# Editing a minibinder against TsaE

A histidine sits in a loop of our target, with an aspartate beside it and a helix beginning just beyond. That is our landmark on TsaE, a tRNA threonylcarbamoyladenosine biosynthesis protein, here from Bacteria candidate phyla.

Here is the target: MIIEVNNILEMNAFGKRLAKLLHGGEVIELVGDVGSGKTTLTKAIALELGAQEEVQSPSFTISRIYPVRDGLRLVHYDFYRLHDAGIMKQELDEVFRDQTTITVVEWGDIVSDVLPPDRLTLTIVPPSEVTRRIIVEASGPKSRKIEKAL

And here is our starting minibinder, 91 residues long: MEKAYKLLQRLLLLKFRGITEENKEEIKEIILELFDIALKELKKGRAEDKMVMDMVYVLENMSETDAKQVIEEEEFKKYMEEVEEEIKKNQ

Predicted structure:
């Protein structure tokens, strides 16, 4: 499905709508260039989930973990600077099986063969400086349920 | 460099699981050993080696929040400054 957002407020509203459908164990892959709004969308998701810390871009930190509502946690990955994805394999195997974890992955191409087959992929295409098109692709049963409810 | 790879895998996994009283000493030992390996490789002029770059990147990552729990901040800062100095010599 395709969703158009015309400003940052609509991006935030979309992120909040998506977050209400997350209950643990979901993997969301964010695809888009620098400045496309991946971190903005992640901030909106985290806020709706009840994160008490402000989400920071993890570009220089590989990952950040945020406690959220209902004993869940949000793990936010950014693999932009990583050269060898193999060092992440043991961690990612554990993270993707944890039903108490909601995972958001930016720049996940380097780990694509470790990403779970059932994931929600959001491709953010910036036709203009402020307008975004979000291409939503569900790849399995759990992600399809989310896509249908958006 | 196989040792460094395994140490990085272990460090990242332990960081993800959370720092505990049971694993603090292991995490500190891994950090110190990674610094030792990184400095040796940098002094050999290998700043462009991908594993060396990933070691430095992971160690920089540890300095922001996690390293304070397992190693004195001044000691960690001293090692990072040595790494940064060696990187500058390779440029």
């Amino acid at each position: 499905m395709i969703i158009e957002v015309n400003n940052i407020l609509e991006m935030n509203a979309f992120g909040k709508r998506l977050a209400k459908l997350l209950h643990g164990g979901e993997v969301i892959e964010l695809v888009g260039d620098v400045g496309s709004g991946k971190t903005t969308l992640t901030k909106a998701i985290a806020l709706e989930l009840g994160a008490q810390e402000e989400v920071q871009s993890p570009s220089f930190t590989i990952s950040r973990i945020y406690p959220v509502r209902d004993g869940l946690r949000l793990v936010h990955y950014d693999f932009y600077r990583l050269h060898d994805a193999g060092i992440m394999k043991q961690e990612l195997d554990e993270v993707f099986r944890d039903q108490t974890t909601i995972t958001v992955v930016e720049w996940g191409d380097i780990v694509s063969d470790v990403l779970p087959p059932d994931r929600l992929t959001l491709t953010i295409v910036p036709p203009s400086e402020v307008t975004r098109r979000i291409i939503v692709e569900a790849s399995g049963p759990k992600s399809r349920k989310i896509e249908k409810a958006l | 460099m196989e040792k460094a790879y395994k140490l990085l895998q272990r460090l990242l996994l332990l960081k993800f699981r959370g720092i505990t009283e049971e694993n603090k000493e292991e995490i500190k030992e891994i950090i110190l050993e990674l610094f030792d390996i990184a400095l040796k490789e940098l002094k050999k002029g290998r700043a462009e080696d991908k594993m060396v770059m990933d070691m430095v990147y992971v160690l920089e990552n540890m300095s922001e929040t996690d390293a304070k729990q397992v190693i004195e901040e001044e000691e960690f800062k001293k090692y990072m400054e040595e790494v940064e100095e060696e990187i500058k010599k390779n440029q």

Nobody has measured binding here; every structure and every outcome is a computed prediction.

Two binder helices meet the target. Helix 1 lies along the target helix from G86 to V95. Helix 3 faces the target loops, including our landmark, H83. Each step edits the working design, the best so far, and is compared with it.

## D54H

The D54H variant is predicted to be a far weaker binder than the starting design. Binder D54 hydrogen-bonds to target H83 and to the backbone of both H83 and D84. With histidine there, the binder finds no reliable placement. A small carboxylate is good at accepting backbone hydrogen bonds, and a bulkier ring probably cannot stand in. We keep D54.

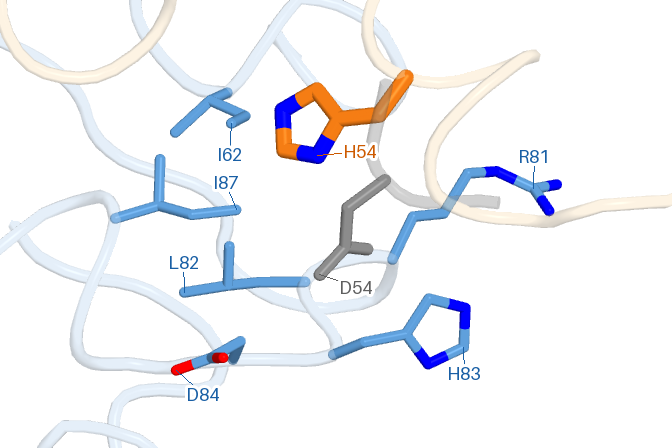
Binder edit D54H beside target H83 and D84, with the old side chain gray, the new one orange and target residues blue. Throughout, dashed lines are the polar contacts of just the one model drawn; the text counts only contacts that most of the models share.

## Y5K and K15R

With Y5K and K15R, predicted binding improves. Binder Y5 rests against target G86 and I87; K5 stays on G86 and adds a salt bridge to D84. Binder position 15 only grazes the target either way, while binder M51 now meets target I87. The new charge pair is the likeliest explanation, though we cannot separate the edits. Both enter the working design.

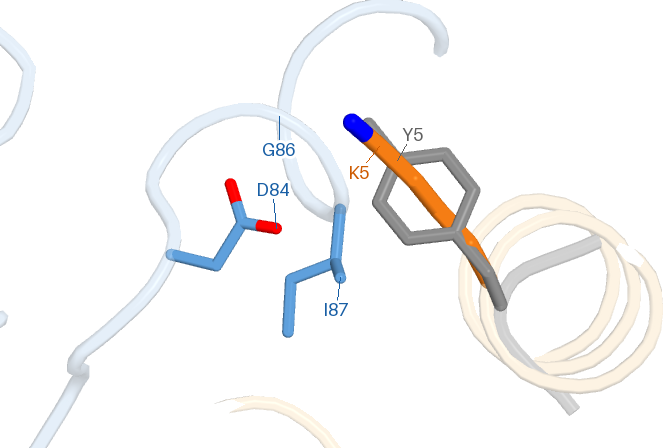
Binder edit Y5K with target D84, G86 and I87.

## R15L, F16M and D66E

The computed effect of R15L, F16M and D66E on binding is strongly detrimental. No convincing complex emerges. Of the three original residues, F16 does most at the interface, lying against target I65, E91 and V95; R15 is peripheral and D66 has no lasting contact. We may suspect the lost ring, and we discard all three edits.

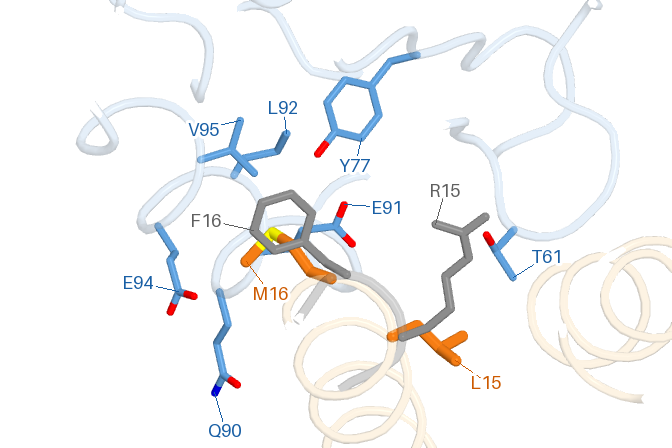
Binder edits F16M and R15L, laid onto the earlier pose, near target E91, E94 and V95.

## K5S, E60D and A67I

Relative to the working design, K5S, E60D and A67I are predicted to strongly disfavor complex formation. Two salt bridges disappear: binder K5 to target D84, and binder E60 to target R81. Serine has no charge, and aspartate is presumably too short. Binder position 67 makes no steady contact either way. We keep none of these.

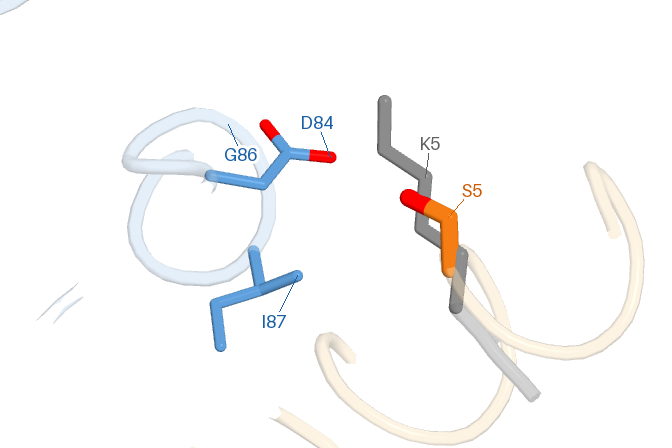
Binder edit K5S with target D84, G86 and I87.

## E60M

The E60M variant is modelled as a weaker binder than the working design. The salt bridge to target R81 gives way to a faint brush with target F60, and binder M53 leaves target H83. This single edit suggests that the acid is worth more here than a flexible, greasy chain. The glutamate stays.

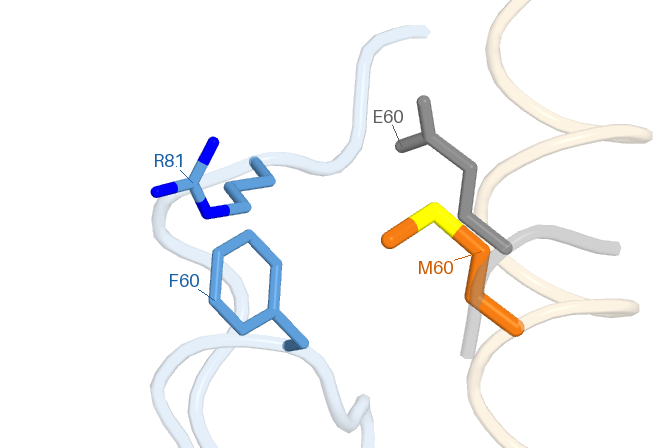
Binder edit E60M with target F60 and R81.

## F16N, K50N and D54W

With F16N, K50N and D54W, predicted binding weakens. The binder adopts a different pose. Its tryptophan settles among hydrophobic target residues, including I62, M88 and L92, and both W54 and N50 hydrogen-bond to the backbone around target D84. But binder N16 gives up the ring's packing against target I65 and V95. Attractive new contacts apparently do not repay the losses, so we leave this variant behind.

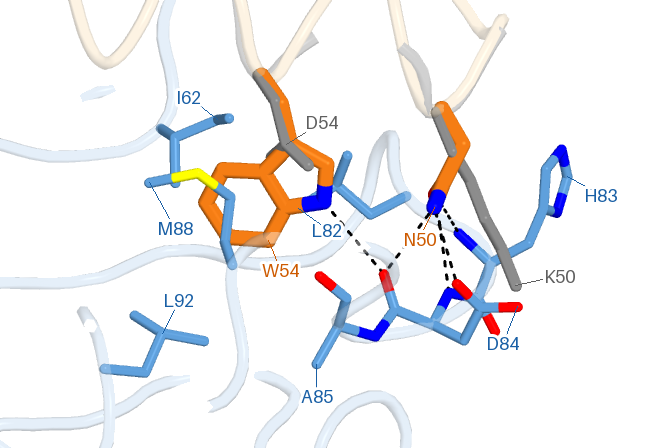
Binder edits D54W and K50N, with the old binder laid onto the new pose, near target H83, D84, M88 and L92.

## L13T, D54L and E60Y

The predicted effect of L13T, D54L and E60Y on binding is severely detrimental. Binder L54 still touches target H83, but its side chain cannot hydrogen-bond. Binder Y60 trades the salt bridge for contact with target F60, and binder T13 meets target Q90 instead of E94. Binder L8 and L12 also lift off target I87. Several losses probably add up, and the working design stands.

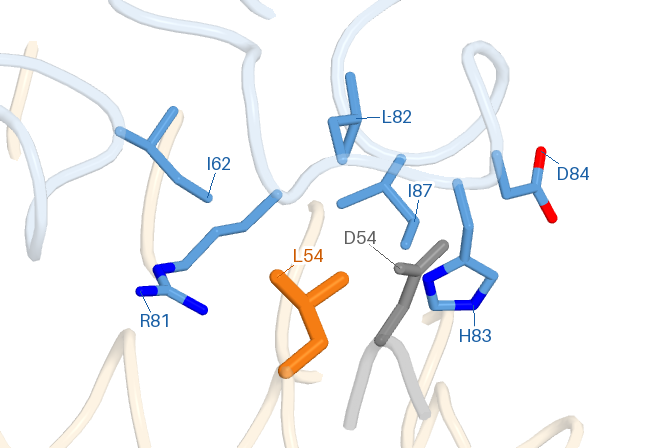
Binder edit D54L with target H83, D84 and I87.

## L12Y, R17L and E64F

In the prediction, L12Y, R17L and E64F seem to greatly disfavor complex formation. The binder has no dependable pose, so we reason from the old contacts. Tyrosine may crowd the spot where binder L12 meets target I87, and leucine cannot reproduce binder R17's salt bridge to target E94. Binder E64 only skims target F60. Nothing carries forward.

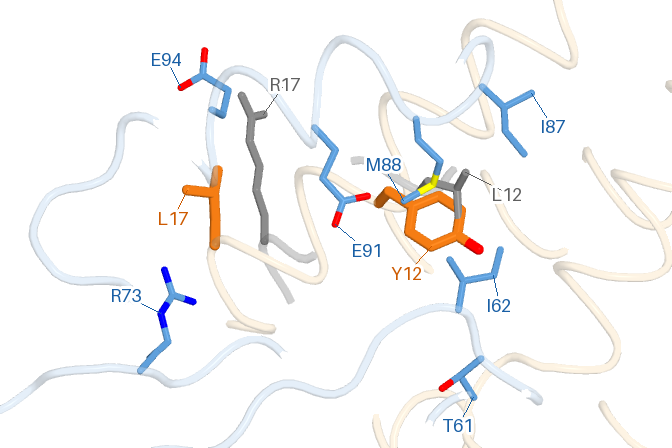
Binder edits L12Y and R17L near target I87, E91 and E94.

## L13E

The L13E variant is expected to be a much weaker binder than the working design. Binder L13 lies against target E94, with E91 nearby. Putting an acid beside those acids plausibly causes repulsion, and the modelled complex loses any clear arrangement. We keep the leucine.

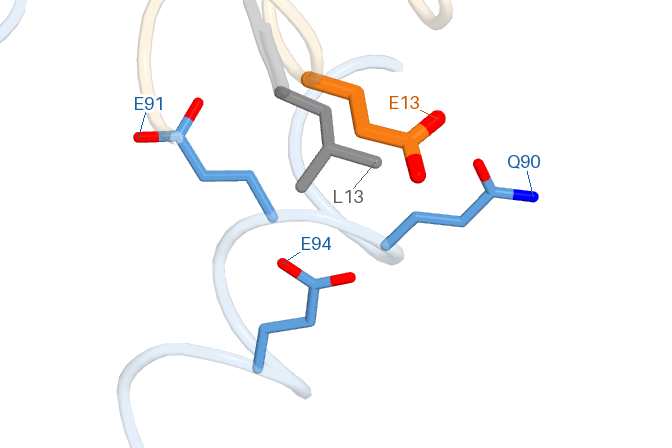
Binder edit L13E with target Q90, E91 and E94.

## K5E, V58L and D66V

With K5E, V58L and D66V, computed binding weakens. The larger binder L58 fits more snugly against target I62 and I87, while V66 has no stable contact. However, reversing the charge at binder position 5 removes the salt bridge to target D84, and binder Q9 loses its hydrogen bond to target G86. Those losses may outweigh the packing. We drop the set.

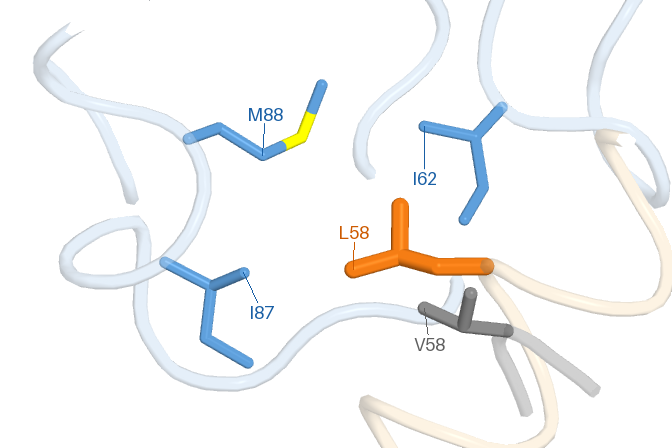
Binder edit V58L with target I62, I87 and M88.

## L12G and F16Y

The modelled effect of L12G and F16Y on binding is detrimental. Binder Y16 gains hydrogen bonds to target R73, D98 and T101, though it leaves I65. Meanwhile, glycine removes binder L12's packing against target I87 and tends to destabilize helices. That cost could mask a useful tyrosine; we cannot tell, and neither edit stays.

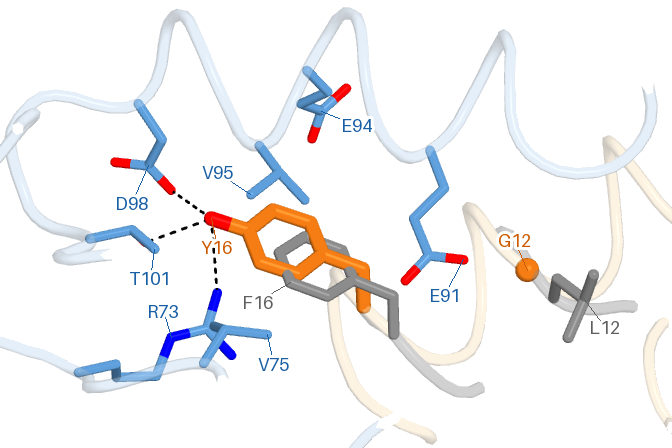
Binder edits F16Y and L12G near target R73, E91, D98 and T101.

## N61S

Relative to the working design, N61S is predicted to favor complex formation. The asparagine hardly reaches target F60 and T61, whereas serine sits against T61. Binder R15 and Y57 also gain hydrogen bonds to the target backbone, at T61 and S59 respectively. Perhaps the swap lets this loop settle against the binder. The serine joins the working design.

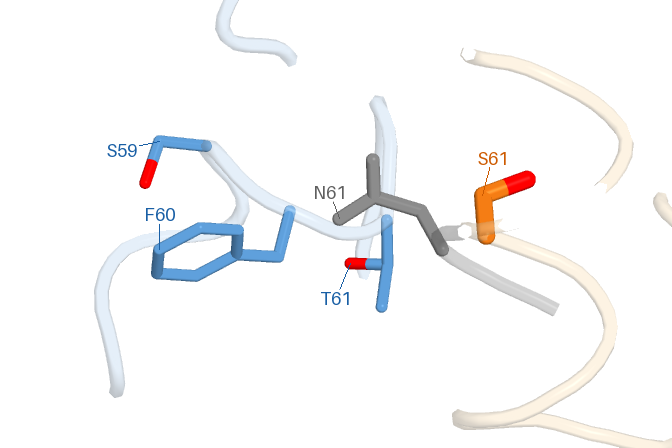
Binder edit N61S with target S59, F60 and T61.

## Q9L, F16L and S61L

The variant with Q9L, F16L and S61L is predicted to bind far more weakly. It yields no trustworthy pose. Leucine cannot make binder Q9's hydrogen bonds to target G86 and Q90, and it lacks the flat face that binder F16 offers target I65 and V95. It might also fit poorly against target T61. Any of these could matter, and we keep none.

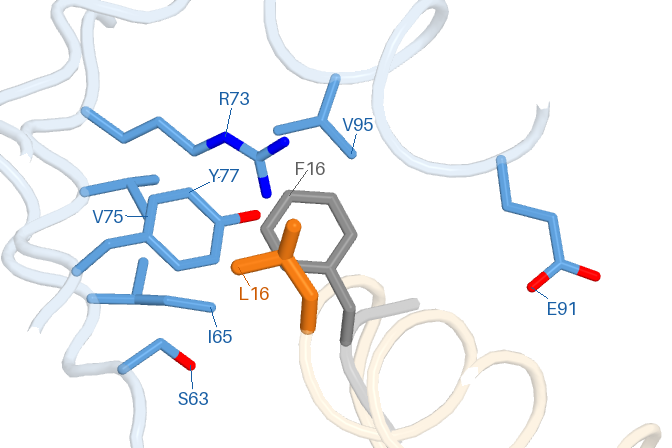
Binder edit F16L with target I65, R73, E91 and V95.

## F16H, S61I and Q69K

With F16H, S61I and Q69K, predicted binding improves. Binder H16 keeps a ring against target V95 and adds hydrogen bonds to R73 and E91, which seems to suit this partly charged patch. Binder I61 extends its packing across target F60, T61 and I62, so small size is apparently no requirement here. Binder Y57 and E64 gain contacts with target F60; binder K69 makes no steady contact. The edits share the credit and all carry forward.

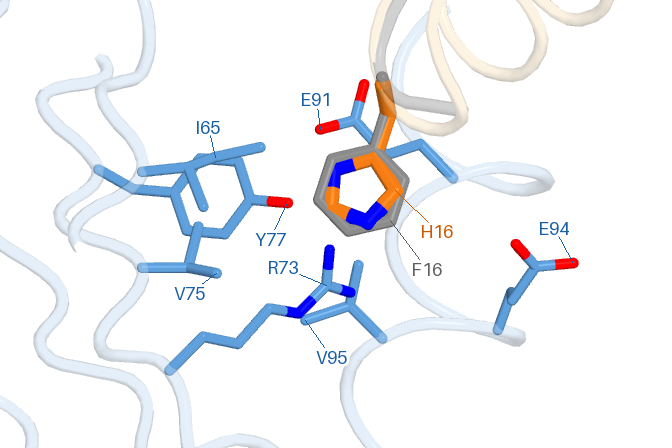
Binder edit F16H with target R73, E91 and V95.

## Q9E, D54E and E64Y

The computed effect of Q9E, D54E and E64Y on binding is sharply detrimental. The pose changes, with binder Y64 hydrogen-bonding to target S63 and Y77. But binder E9 loses hold of the target, and binder E54 forfeits the loop hydrogen bonds and sits near the like charge of target D84. Even a longer acid may be a poor substitute for aspartate. We set these aside.

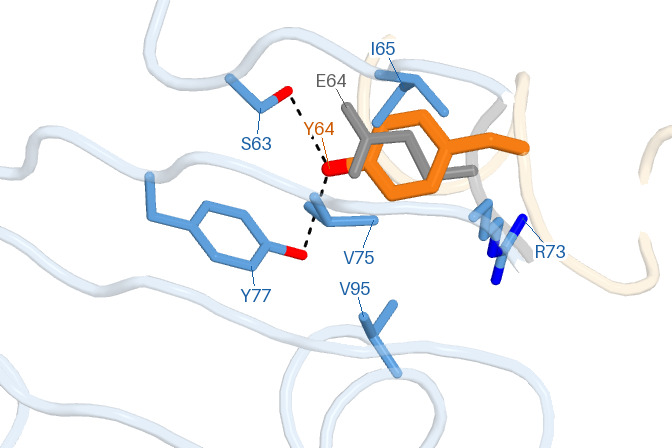
Binder edit E64Y, with the old binder laid onto the new pose, near target S63, I65 and Y77.

## Y5K, K15R, F16H, N61I and Q69K together

Our best design carries these edits and is predicted to bind far better than the start, with a confidently modelled interface.

Its sequence is: MEKAKKLLQRLLLLRHRGITEENKEEIKEIILELFDIALKELKKGRAEDKMVMDMVYVLEIMSETDAKKVIEEEEFKKYMEEVEEEIKKNQ

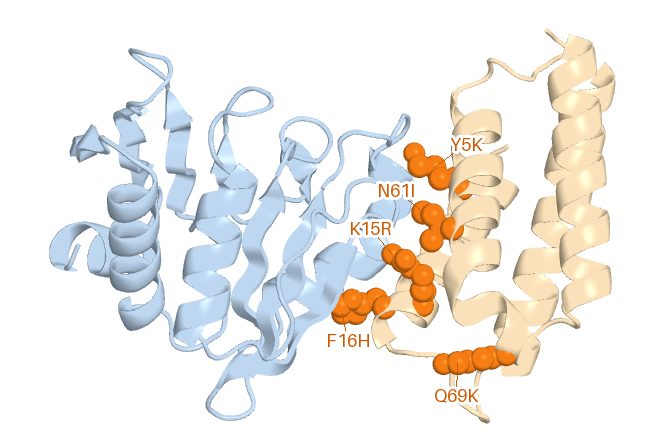
The final complex, with the target pale blue, the binder pale orange and side chains that differ from the start as orange spheres.

So what does this target want? At its H83 loop, the predictions favor aspartate at binder position 54 to hydrogen-bond with the backbone, and lysine at position 5 to pair with target D84.

Along the target helix, they favor binder leucines at 8 and 12 against I87, a hydrogen-bonding glutamine at 9, and leucine 13 and arginine 17 beside E94. At binder position 16, the best design offers a polar ring to target R73 and E91.

At the target's S59 to I62 loop, they favor binder tyrosine 57 and a side chain at 61 that packs closely, as serine and isoleucine do. Glutamate remains preferred at binder position 60, although it finally rests on target F60 without the R81 salt bridge.

The predictions argue most directly against histidine at binder position 54, an acid at 13 and methionine at 60. More tentatively, the combined edits warn against any replacement of binder D54 or Q9, against removing the charge of K5, and against buying new packing at the price of established polar contacts.